User: What are the two sequences?

Expert: The target is a DUF1659 domain-containing protein from Eubacteriales, possibly just one domain of it: MPVLTNPLNSRLQVKYSVGTDENGNSIIRTKTFSNIKASASNQDLMDVAQQLFSVQKHQVTSIIRVDENELINA

The starting binder is a nanobody (VHH): QVQLQESGGGLVQAGGSLRLSCAASRSISNLNLMNWYRQPPGMQRELVATISKSGVEMYADSVKGRFTISRDRARNTVYLQMNSLKPEDTGVYYCNAGVRNPRTGKIEPYWGQGTQVTVSS

Predicted structure:
Amino acid sequence: MPVLTNPLNSRLQVKYSVGTDENGNSIIRTKTFSNIKASASNQDLMDVAQQLFSVQKHQVTSIIRVDENELINA
Amino acid sequence: QVQLQESGGGLVQAGGSLRLSCAASRSISNLNLMNWYRQPPGMQRELVATISKSGVEMYADSVKGRFTISRDRARNTVYLQMNSLKPEDTGVYYCNAGVRNPRTGKIEPYWGQGTQVTVSS
């Protein structure tokens, strides 16, 4: 029985620094954007994330794409 | 070089709808991003919605579920459909295009002149 994949909507997680703690470690927060089309290119997601955070005072430390796939029987 | 012209602003009562248009001087298929910003009275300009070259759409939390960005490549136009408007949506709305500079890899912004949206209670 063949197994097919059905890509679900993706999420974009943007991690950014809001300061440092008393030990000198960065304090990291995450903003998550849901309902990203699975077909979206990585370059487009990077461009969008950088545009959104270009007007923010906080330094972006990482941008993470999260994909989910449903496994189904054909 | 991209020239942008917004239209469709105006006065509307709370709960109403408006559709903003942004006509571009060159093919929107060649732009990396198209954005809508707004500047509420006495406040800084804030991003409202963005649409990428491949059609990735993202929205500010304050407008999610009420506003929709879209584009019409044949008319070279980007739209912002604004539903269930609230007085806090009042402001000057700006169209913005982002174009990647191939030398630096950075997105360079181009701005329209803005269109006023006023939502009365």

Numbering runs sequentially along each chain, not by an antibody scheme. All structures and binding changes here are computed, not measured.

User: Where does the binder sit?

Expert: Against a target helix carrying Asp44, Asp47, Val48, Gln51 and Leu52, and the neighbouring strands carrying Leu12, Lys31 and Phe33. All three CDRs and some framework residues touch this site. Each variant is built on the best design so far and compared with it.

User: If the p.Leu33Tyr variant were made, would it lose grip on the target?

Expert: Yes, its grip is predicted to loosen. Leu33, in CDR1, rests against the target's Asp47, Val48 and Gln51. With tyrosine there is no reliable pose, perhaps because the ring is too bulky for that spot.

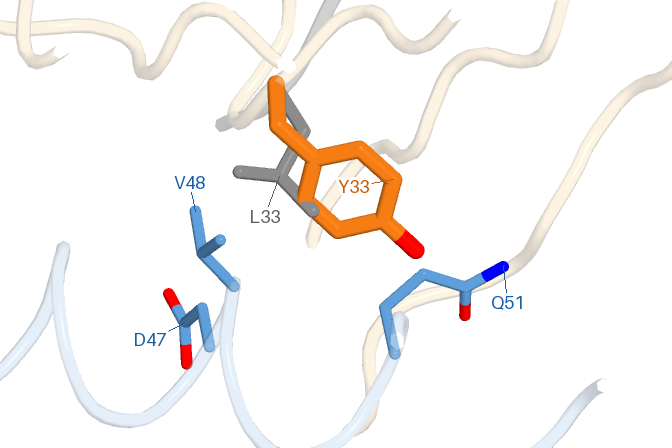
p.Leu33Tyr beside the target's Asp47, Val48 and Gln51, with the old side chain gray, the new one orange and target residues blue. The close-ups each come from a single predicted structure, whose polar contacts are dashed; only those that persist from model to model count as bonds in the text.

User: What would you expect from p.Val56Arg with p.Glu57Asp?

Expert: Expect much weaker binding. In CDR2, Val56 touches the target's Ala40 and Leu45, while Glu57 has no steady contact. The variant's placement is uncertain. A long, charged arginine may suit that nonpolar patch poorly, but the two edits can't be separated.

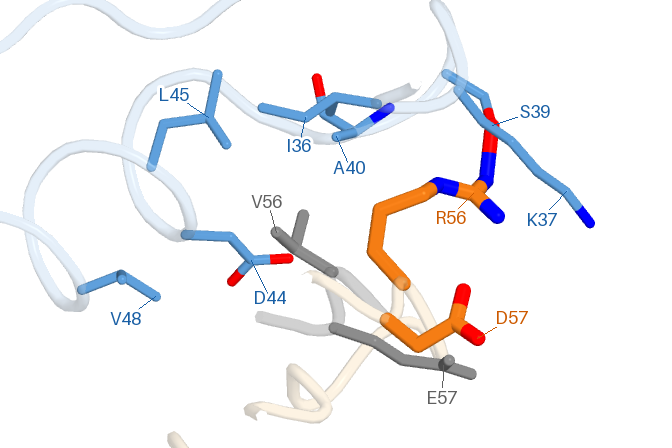
p.Val56Arg and p.Glu57Asp near the target's Ala40, Asp44 and Leu45.

User: Is binding diminished with p.Lys53Gly and p.Arg100Leu?

Expert: Yes, greatly, the prediction says. Lys53 in CDR2 only grazes the target's Asp44, but Arg100 in CDR3 touches Gln43 and forms a salt bridge with Asp47. Leucine can't make that bridge, which may be why no convincing pose emerges, though the glycine could also contribute.

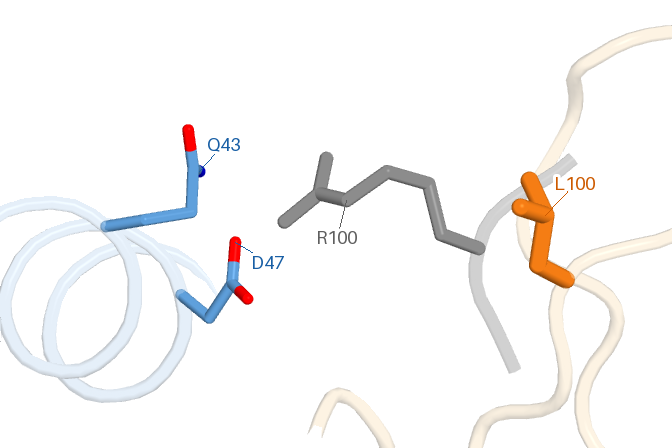
p.Arg100Leu by the target's Gln43 and Asp47, with the variant laid onto the earlier pose.

User: Do p.Leu33Lys and p.Ser52Asn make this a weaker binder?

Expert: Yes, a far weaker one is predicted, with no settled pose. Lysine puts a charge where Leu33 meets the target's Val48, and asparagine enlarges CDR2's Ser52, which hydrogen-bonds to the target's Asp44. Either could upset the fit.

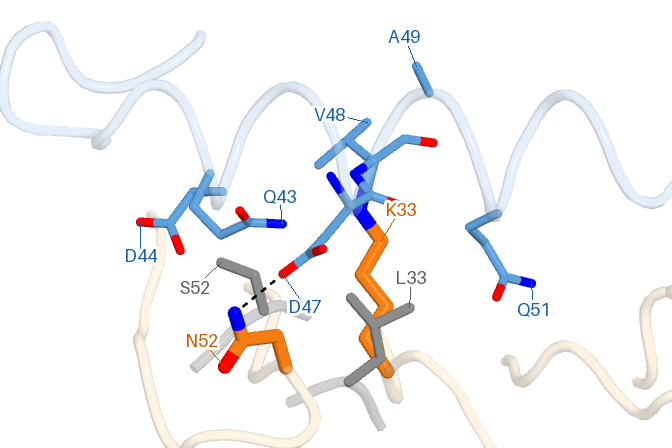
p.Leu33Lys and p.Ser52Asn near the target's Asp44, Asp47, Val48 and Gln51.

User: Would p.Leu33Tyr with p.Ser54Ile loosen the grip?

Expert: Yes, the modelled grip loosens. Ser54 in CDR2 hydrogen-bonds to the target's Asp44 through both backbone and side chain, and isoleucine lacks the hydroxyl. The pose is unresolved, but the tyrosine alone already fares worse, so isoleucine's share is unclear.

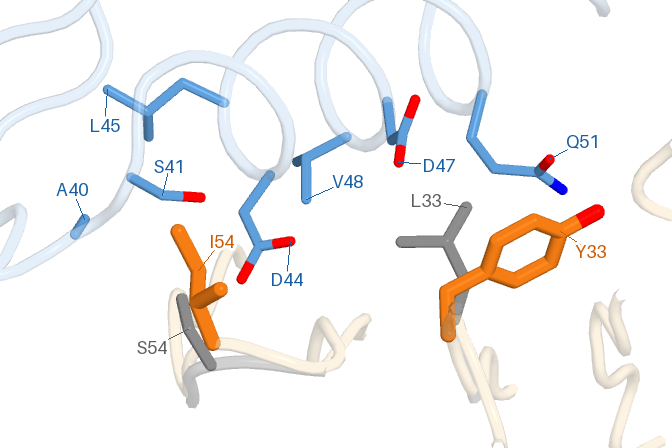
p.Ser54Ile and p.Leu33Tyr near the target's Asp44, Val48 and Gln51, with the variant laid onto the earlier pose.

User: What should I expect from p.Arg100Leu with p.Asn101Ser?

Expert: Expect much weaker binding, with no dependable pose. Asn101 in CDR3 has no steady contact to lose. Both variants carrying Leu100 fall sharply, which suggests that this arrangement relies on Arg100 pairing with the target's Asp47, though neither isolates the edit.

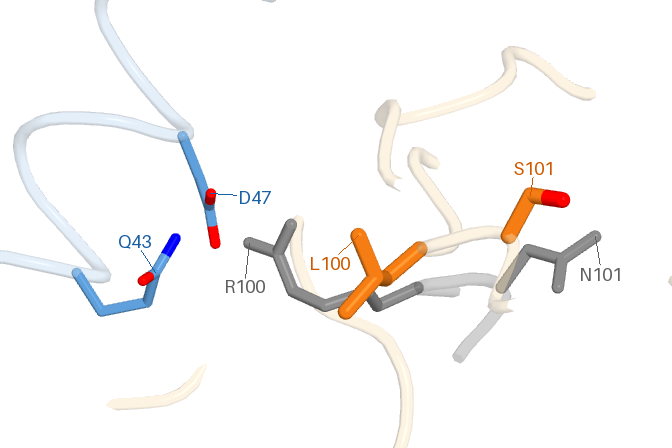
p.Arg100Leu and p.Asn101Ser with the target's Gln43 and Asp47.

User: Does p.Lys53Arg diminish binding?

Expert: No, predicted binding is about the same. Arginine keeps the positive charge and, like lysine, only brushes the target's Asp44. Elsewhere the binder's Met58 loses touch with the target's Ile36. The edit isn't kept.

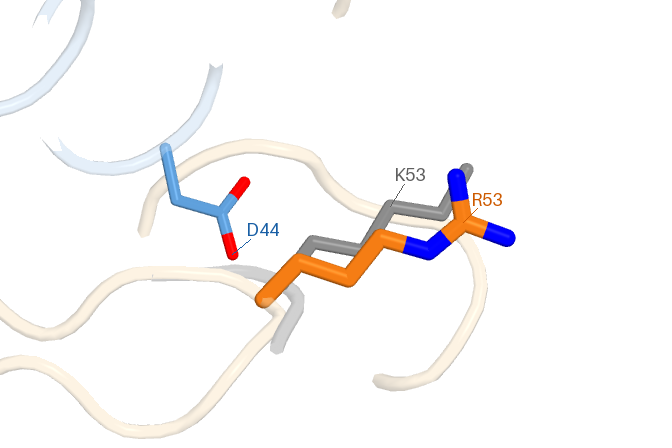
p.Lys53Arg beside the target's Asp44.

User: Do p.Ser54His and p.Val56Ala weaken the binder?

Expert: Yes, it is predicted to be weaker, and its position is uncertain. Histidine replaces the small hydroxyl facing the target's Asp44 with a ring, and alanine offers less surface to Ala40 and Leu45. Either might account for the drop.

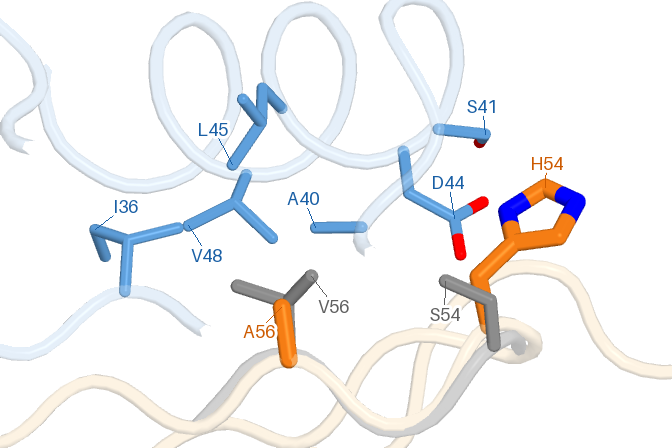
p.Ser54His and p.Val56Ala near the target's Ala40, Asp44 and Leu45, with the variant laid onto the earlier pose.

User: Would the binder lose grip with p.Thr50Met and p.Ile107Tyr?

Expert: Yes, the computed grip loosens. Thr50 in CDR2 lies against the target's Val48, and Ile107 in CDR3 against Asp47. Both side chains grow, and without a trustworthy pose the contacts can't explain the loss.

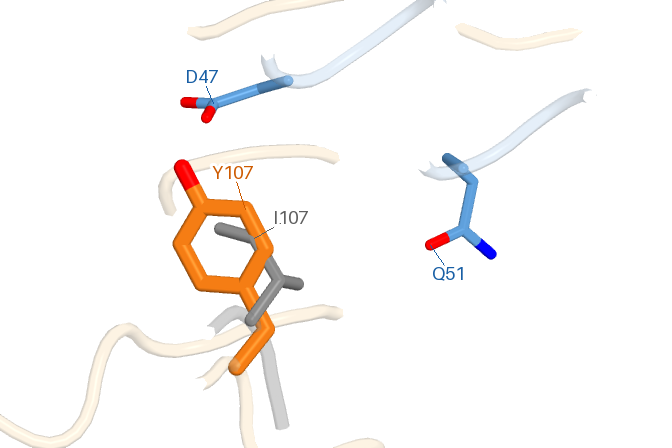
p.Ile107Tyr by the target's Asp47 and Gln51, with the variant laid onto the earlier pose.

User: And what would you expect from p.Thr50Phe with p.Ile107Tyr?

Expert: Expect roughly unchanged binding. The pose shifts: Phe50 meets the target's Phe33, Val48 and Leu52, and Tyr107 meets Asp47, Gln50 and Gln51. The binder's Leu33 gains a backbone hydrogen bond to Gln51, but its Asn35 and Tyr37 lose hold of that residue, so gains and losses may cancel. Alongside Tyr107, phenylalanine does better than methionine, perhaps by fitting that hydrophobic patch. Neither edit is kept.

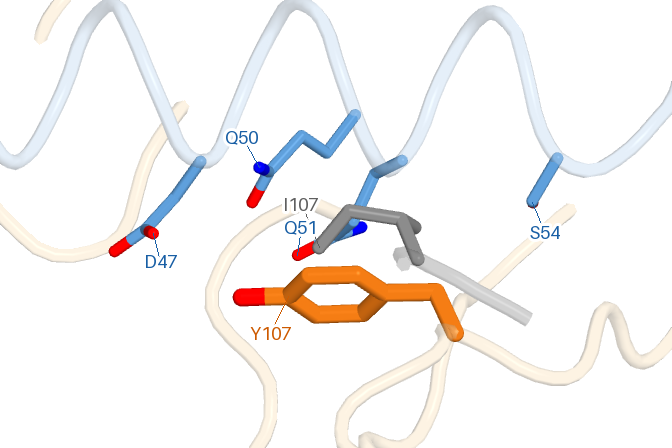
p.Ile107Tyr near the target's Asp47, Gln50 and Gln51, with the old binder laid onto the new pose.

User: Is binding diminished by p.Ser52Lys with p.Arg100Lys?

Expert: Yes, it is predicted to fall sharply, leaving no clear pose. Lysine is far longer than the serine bonded to the target's Asp44, and at position 100 it keeps the charge but lacks arginine's forked tip for pairing with Asp47. Positive charge alone seems insufficient near these aspartates.

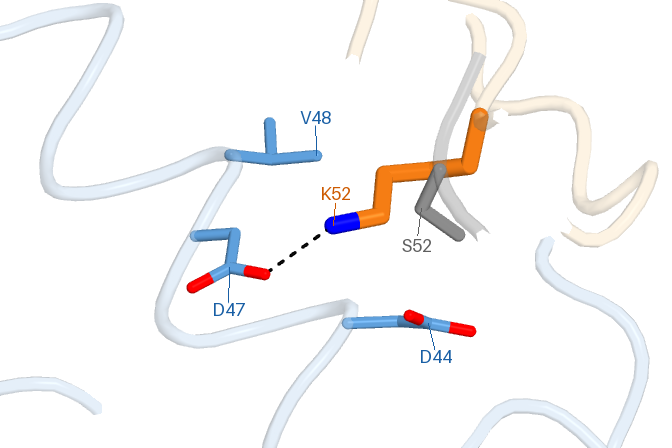
p.Ser52Lys near the target's Asp44, Asp47 and Val48.

User: Do p.Gly98Leu and p.Ile107Val make it a weaker binder?

Expert: No, a far stronger one is predicted. In CDR3, Gly98 has no steady contact, whereas Leu98 nestles against the target's Gln51, Leu52 and Val55. Val107 also reaches Val55, where Ile107 touched Asp47. As the pose shifts, the binder's Leu33 trades Asp47 and Gln51 for Leu52, and its framework Leu47 meets the target's Phe33. Covering more hydrophobic surface probably explains the gain, though the edits share the credit. Both carry forward.

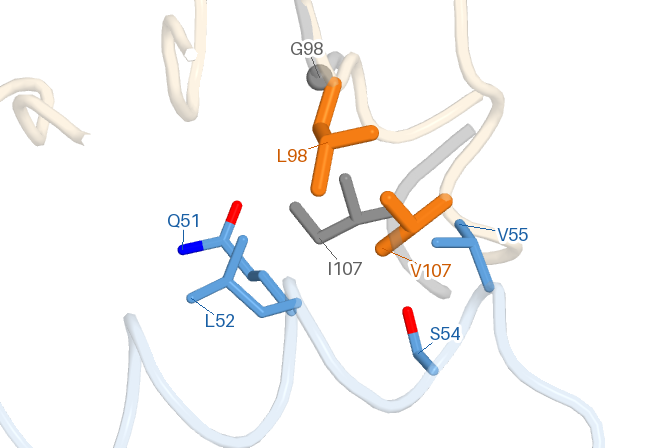
p.Gly98Leu and p.Ile107Val by the target's Gln51, Leu52 and Val55, with the old binder laid onto the new pose.

User: Would adding p.Arg100Ile loosen the grip?

Expert: No, the predicted grip tightens. In the shifted pose Arg100 no longer has its salt bridge and only skims the target's Gln51, as does isoleucine. The benefit may be indirect, since the binder's Val107 gains contact with the target's Gln51 and Ser54. The edit joins the best design so far.

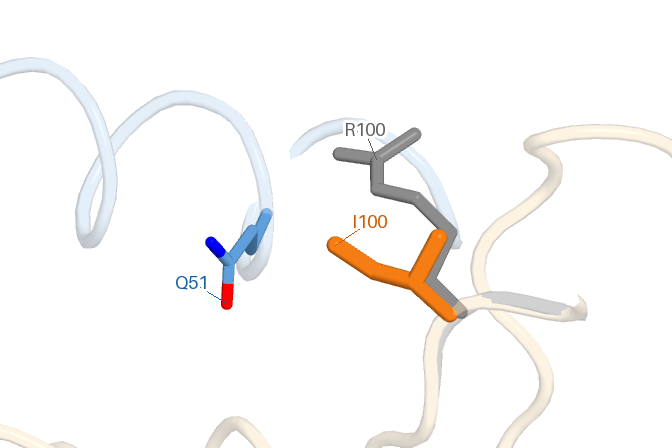
p.Arg100Ile beside the target's Gln51.

User: What would you expect from p.Ser54Thr with p.Tyr59Ser?

Expert: Expect stronger binding. Threonine retains a hydroxyl and the hydrogen bond to the target's Asp44. In CDR2, Tyr59 pairs backbone to backbone with the target's Ser34 and leans on Asn35. Ser59 keeps that pairing and adds hydrogen bonds to Asn35 and the backbone of Ser34. The binder's Leu47 and Asp61 also gain backbone hydrogen bonds with the target's Lys31 and Thr32, respectively. Closer pairing along this strand is a plausible cause, though neither edit is isolated. Both are kept.

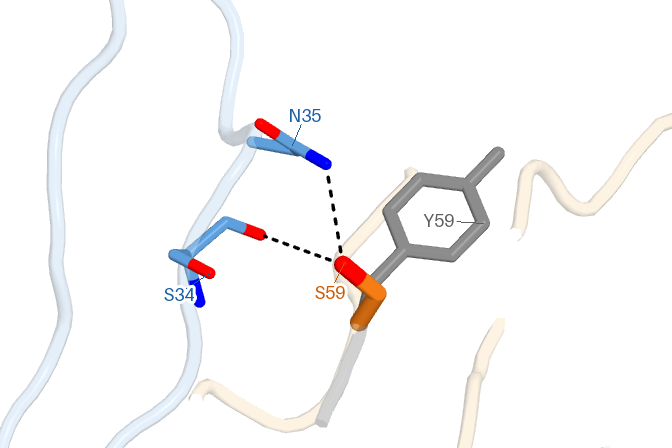
p.Tyr59Ser with the target's Ser34 and Asn35.

User: Is binding diminished with p.Met58Leu and p.Leu98Ser?

Expert: Yes, greatly, as modelled. Met58 in CDR2 reaches the target's Leu12, Phe33, Ile36 and Val48; the shorter, branched leucine gives up Leu12 and Ile36 while gaining Leu52. Ser98 loses the contacts with Leu52 and Val55. The pose shifts, and the binder's Leu47 lets go of the target's Lys31 and Phe33. Lost hydrophobic packing at either position could be responsible.

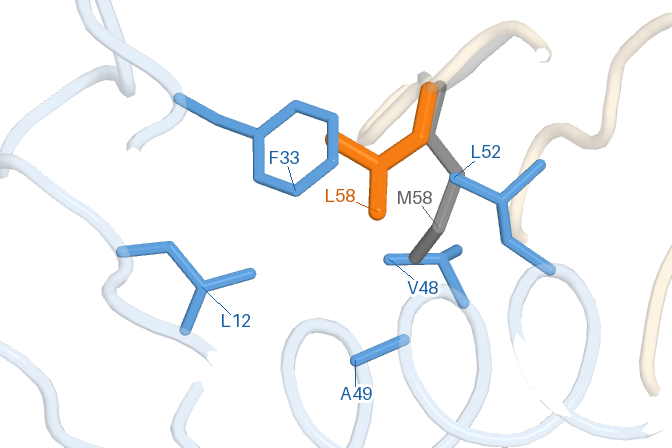
p.Met58Leu among the target's Leu12, Phe33, Val48 and Leu52, with the old binder laid onto the new pose.

User: Do p.Thr54Asp and p.Leu98Arg weaken the binder?

Expert: Yes, it is predicted to be far weaker, with no credible pose. Aspartate would bring a negative charge up to the target's Asp44, and arginine a positive one to the nonpolar Leu52 and Val55. Both look like mismatches, but their shares are unknown.

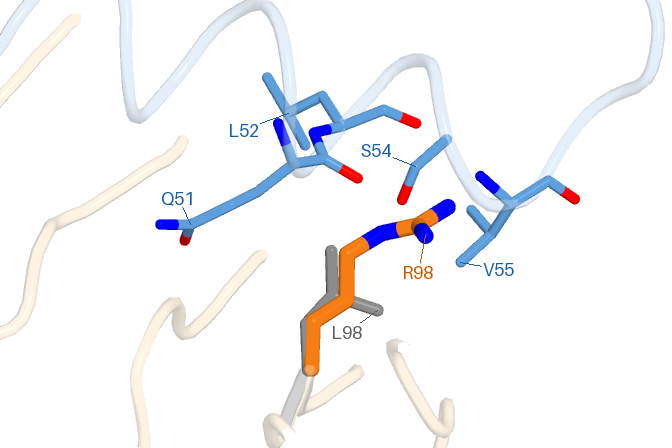
p.Leu98Arg near the target's Gln51, Leu52 and Val55, with the variant laid onto the earlier pose.

User: Would it lose grip with p.Leu33Tyr and p.Ser59Val?

Expert: Yes, the predicted grip loosens greatly. Leu33 now touches the target's Val48, Gln51 and Leu52, and tyrosine misses Leu52. Val59 keeps the backbone pairing with the target's Ser34 but can't make serine's side-chain hydrogen bonds. The binder's Val107 also loses the target's Gln51 and Ser54. Both edits may contribute.

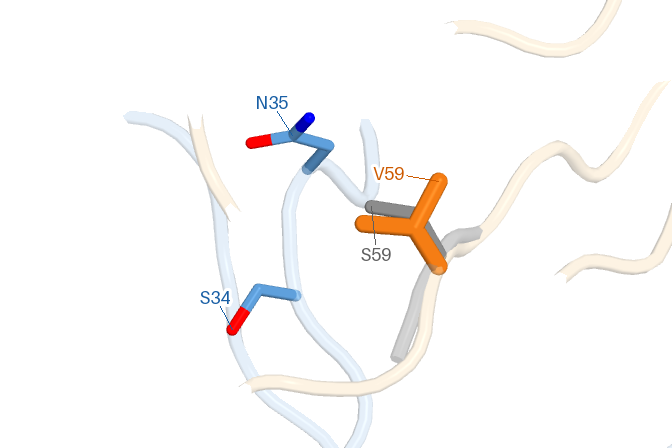
p.Ser59Val beside the target's Ser34 and Asn35.

User: What would you expect from p.Leu33Arg?

Expert: Expect much weaker binding, with no well-defined pose. A long, charged side chain presumably fits badly against the target's Val48 and Leu52. That agrees with the tyrosine and lysine variants in suggesting that position 33 prefers something compact and nonpolar.

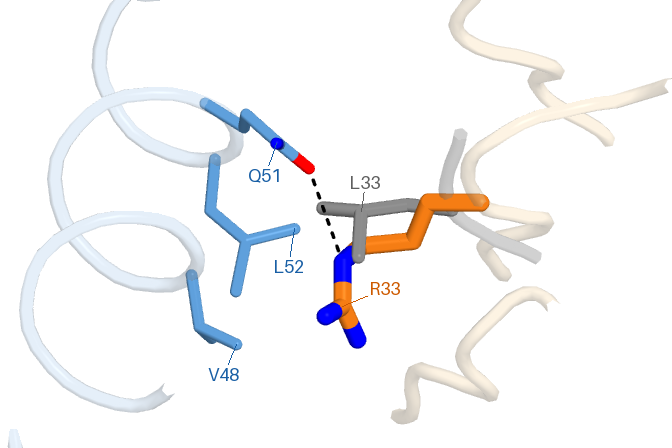
p.Leu33Arg near the target's Val48, Gln51 and Leu52.

User: Which design is best overall?

Expert: The one carrying p.Ser54Thr, p.Tyr59Ser, p.Gly98Leu, p.Arg100Ile and p.Ile107Val: QVQLQESGGGLVQAGGSLRLSCAASRSISNLNLMNWYRQPPGMQRELVATISKTGVEMSADSVKGRFTISRDRARNTVYLQMNSLKPEDTGVYYCNALVINPRTGKVEPYWGQGTQVTVSS

It is predicted to bind far better than the start, with moderate confidence in the modelled interface.

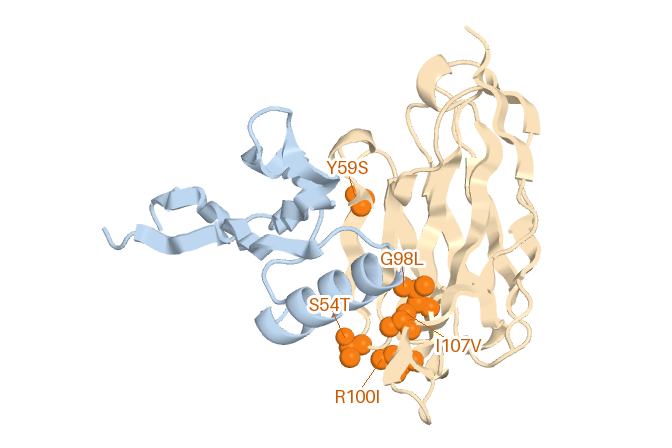
The final complex, with the target pale blue, the binder pale orange and side chains that differ from the start as orange spheres.

User: So what does this target want from a binder?

Expert: The predictions favor aliphatic side chains along the target's helix: the binder's Leu33 against Val48, Gln51 and Leu52, its Leu98 against Leu52 and Val55, and its Val107 and Pro109 at Val55. The binder's Met58 reaches between helix and strands to Leu12, Phe33, Ile36 and Val48, while its Leu47 covers Phe33 and Leu52 and its Val56 touches Ala40.

At the edges they favor small hydroxyl side chains: Thr54 bonding to the target's Asp44, and Ser59 to its Ser34 and Asn35, backed by main-chain hydrogen bonds along the strand. Position 100 depends on the pose: arginine seems useful while it reaches the target's Asp47, but isoleucine does better after the shift.

They argue against aromatic or charged side chains at binder position 33. Less certainly, since those edits come in pairs, they also disfavor charge at 56, polar or charged residues at 98, larger side chains at 52, and losing the hydroxyl at 54 or 59.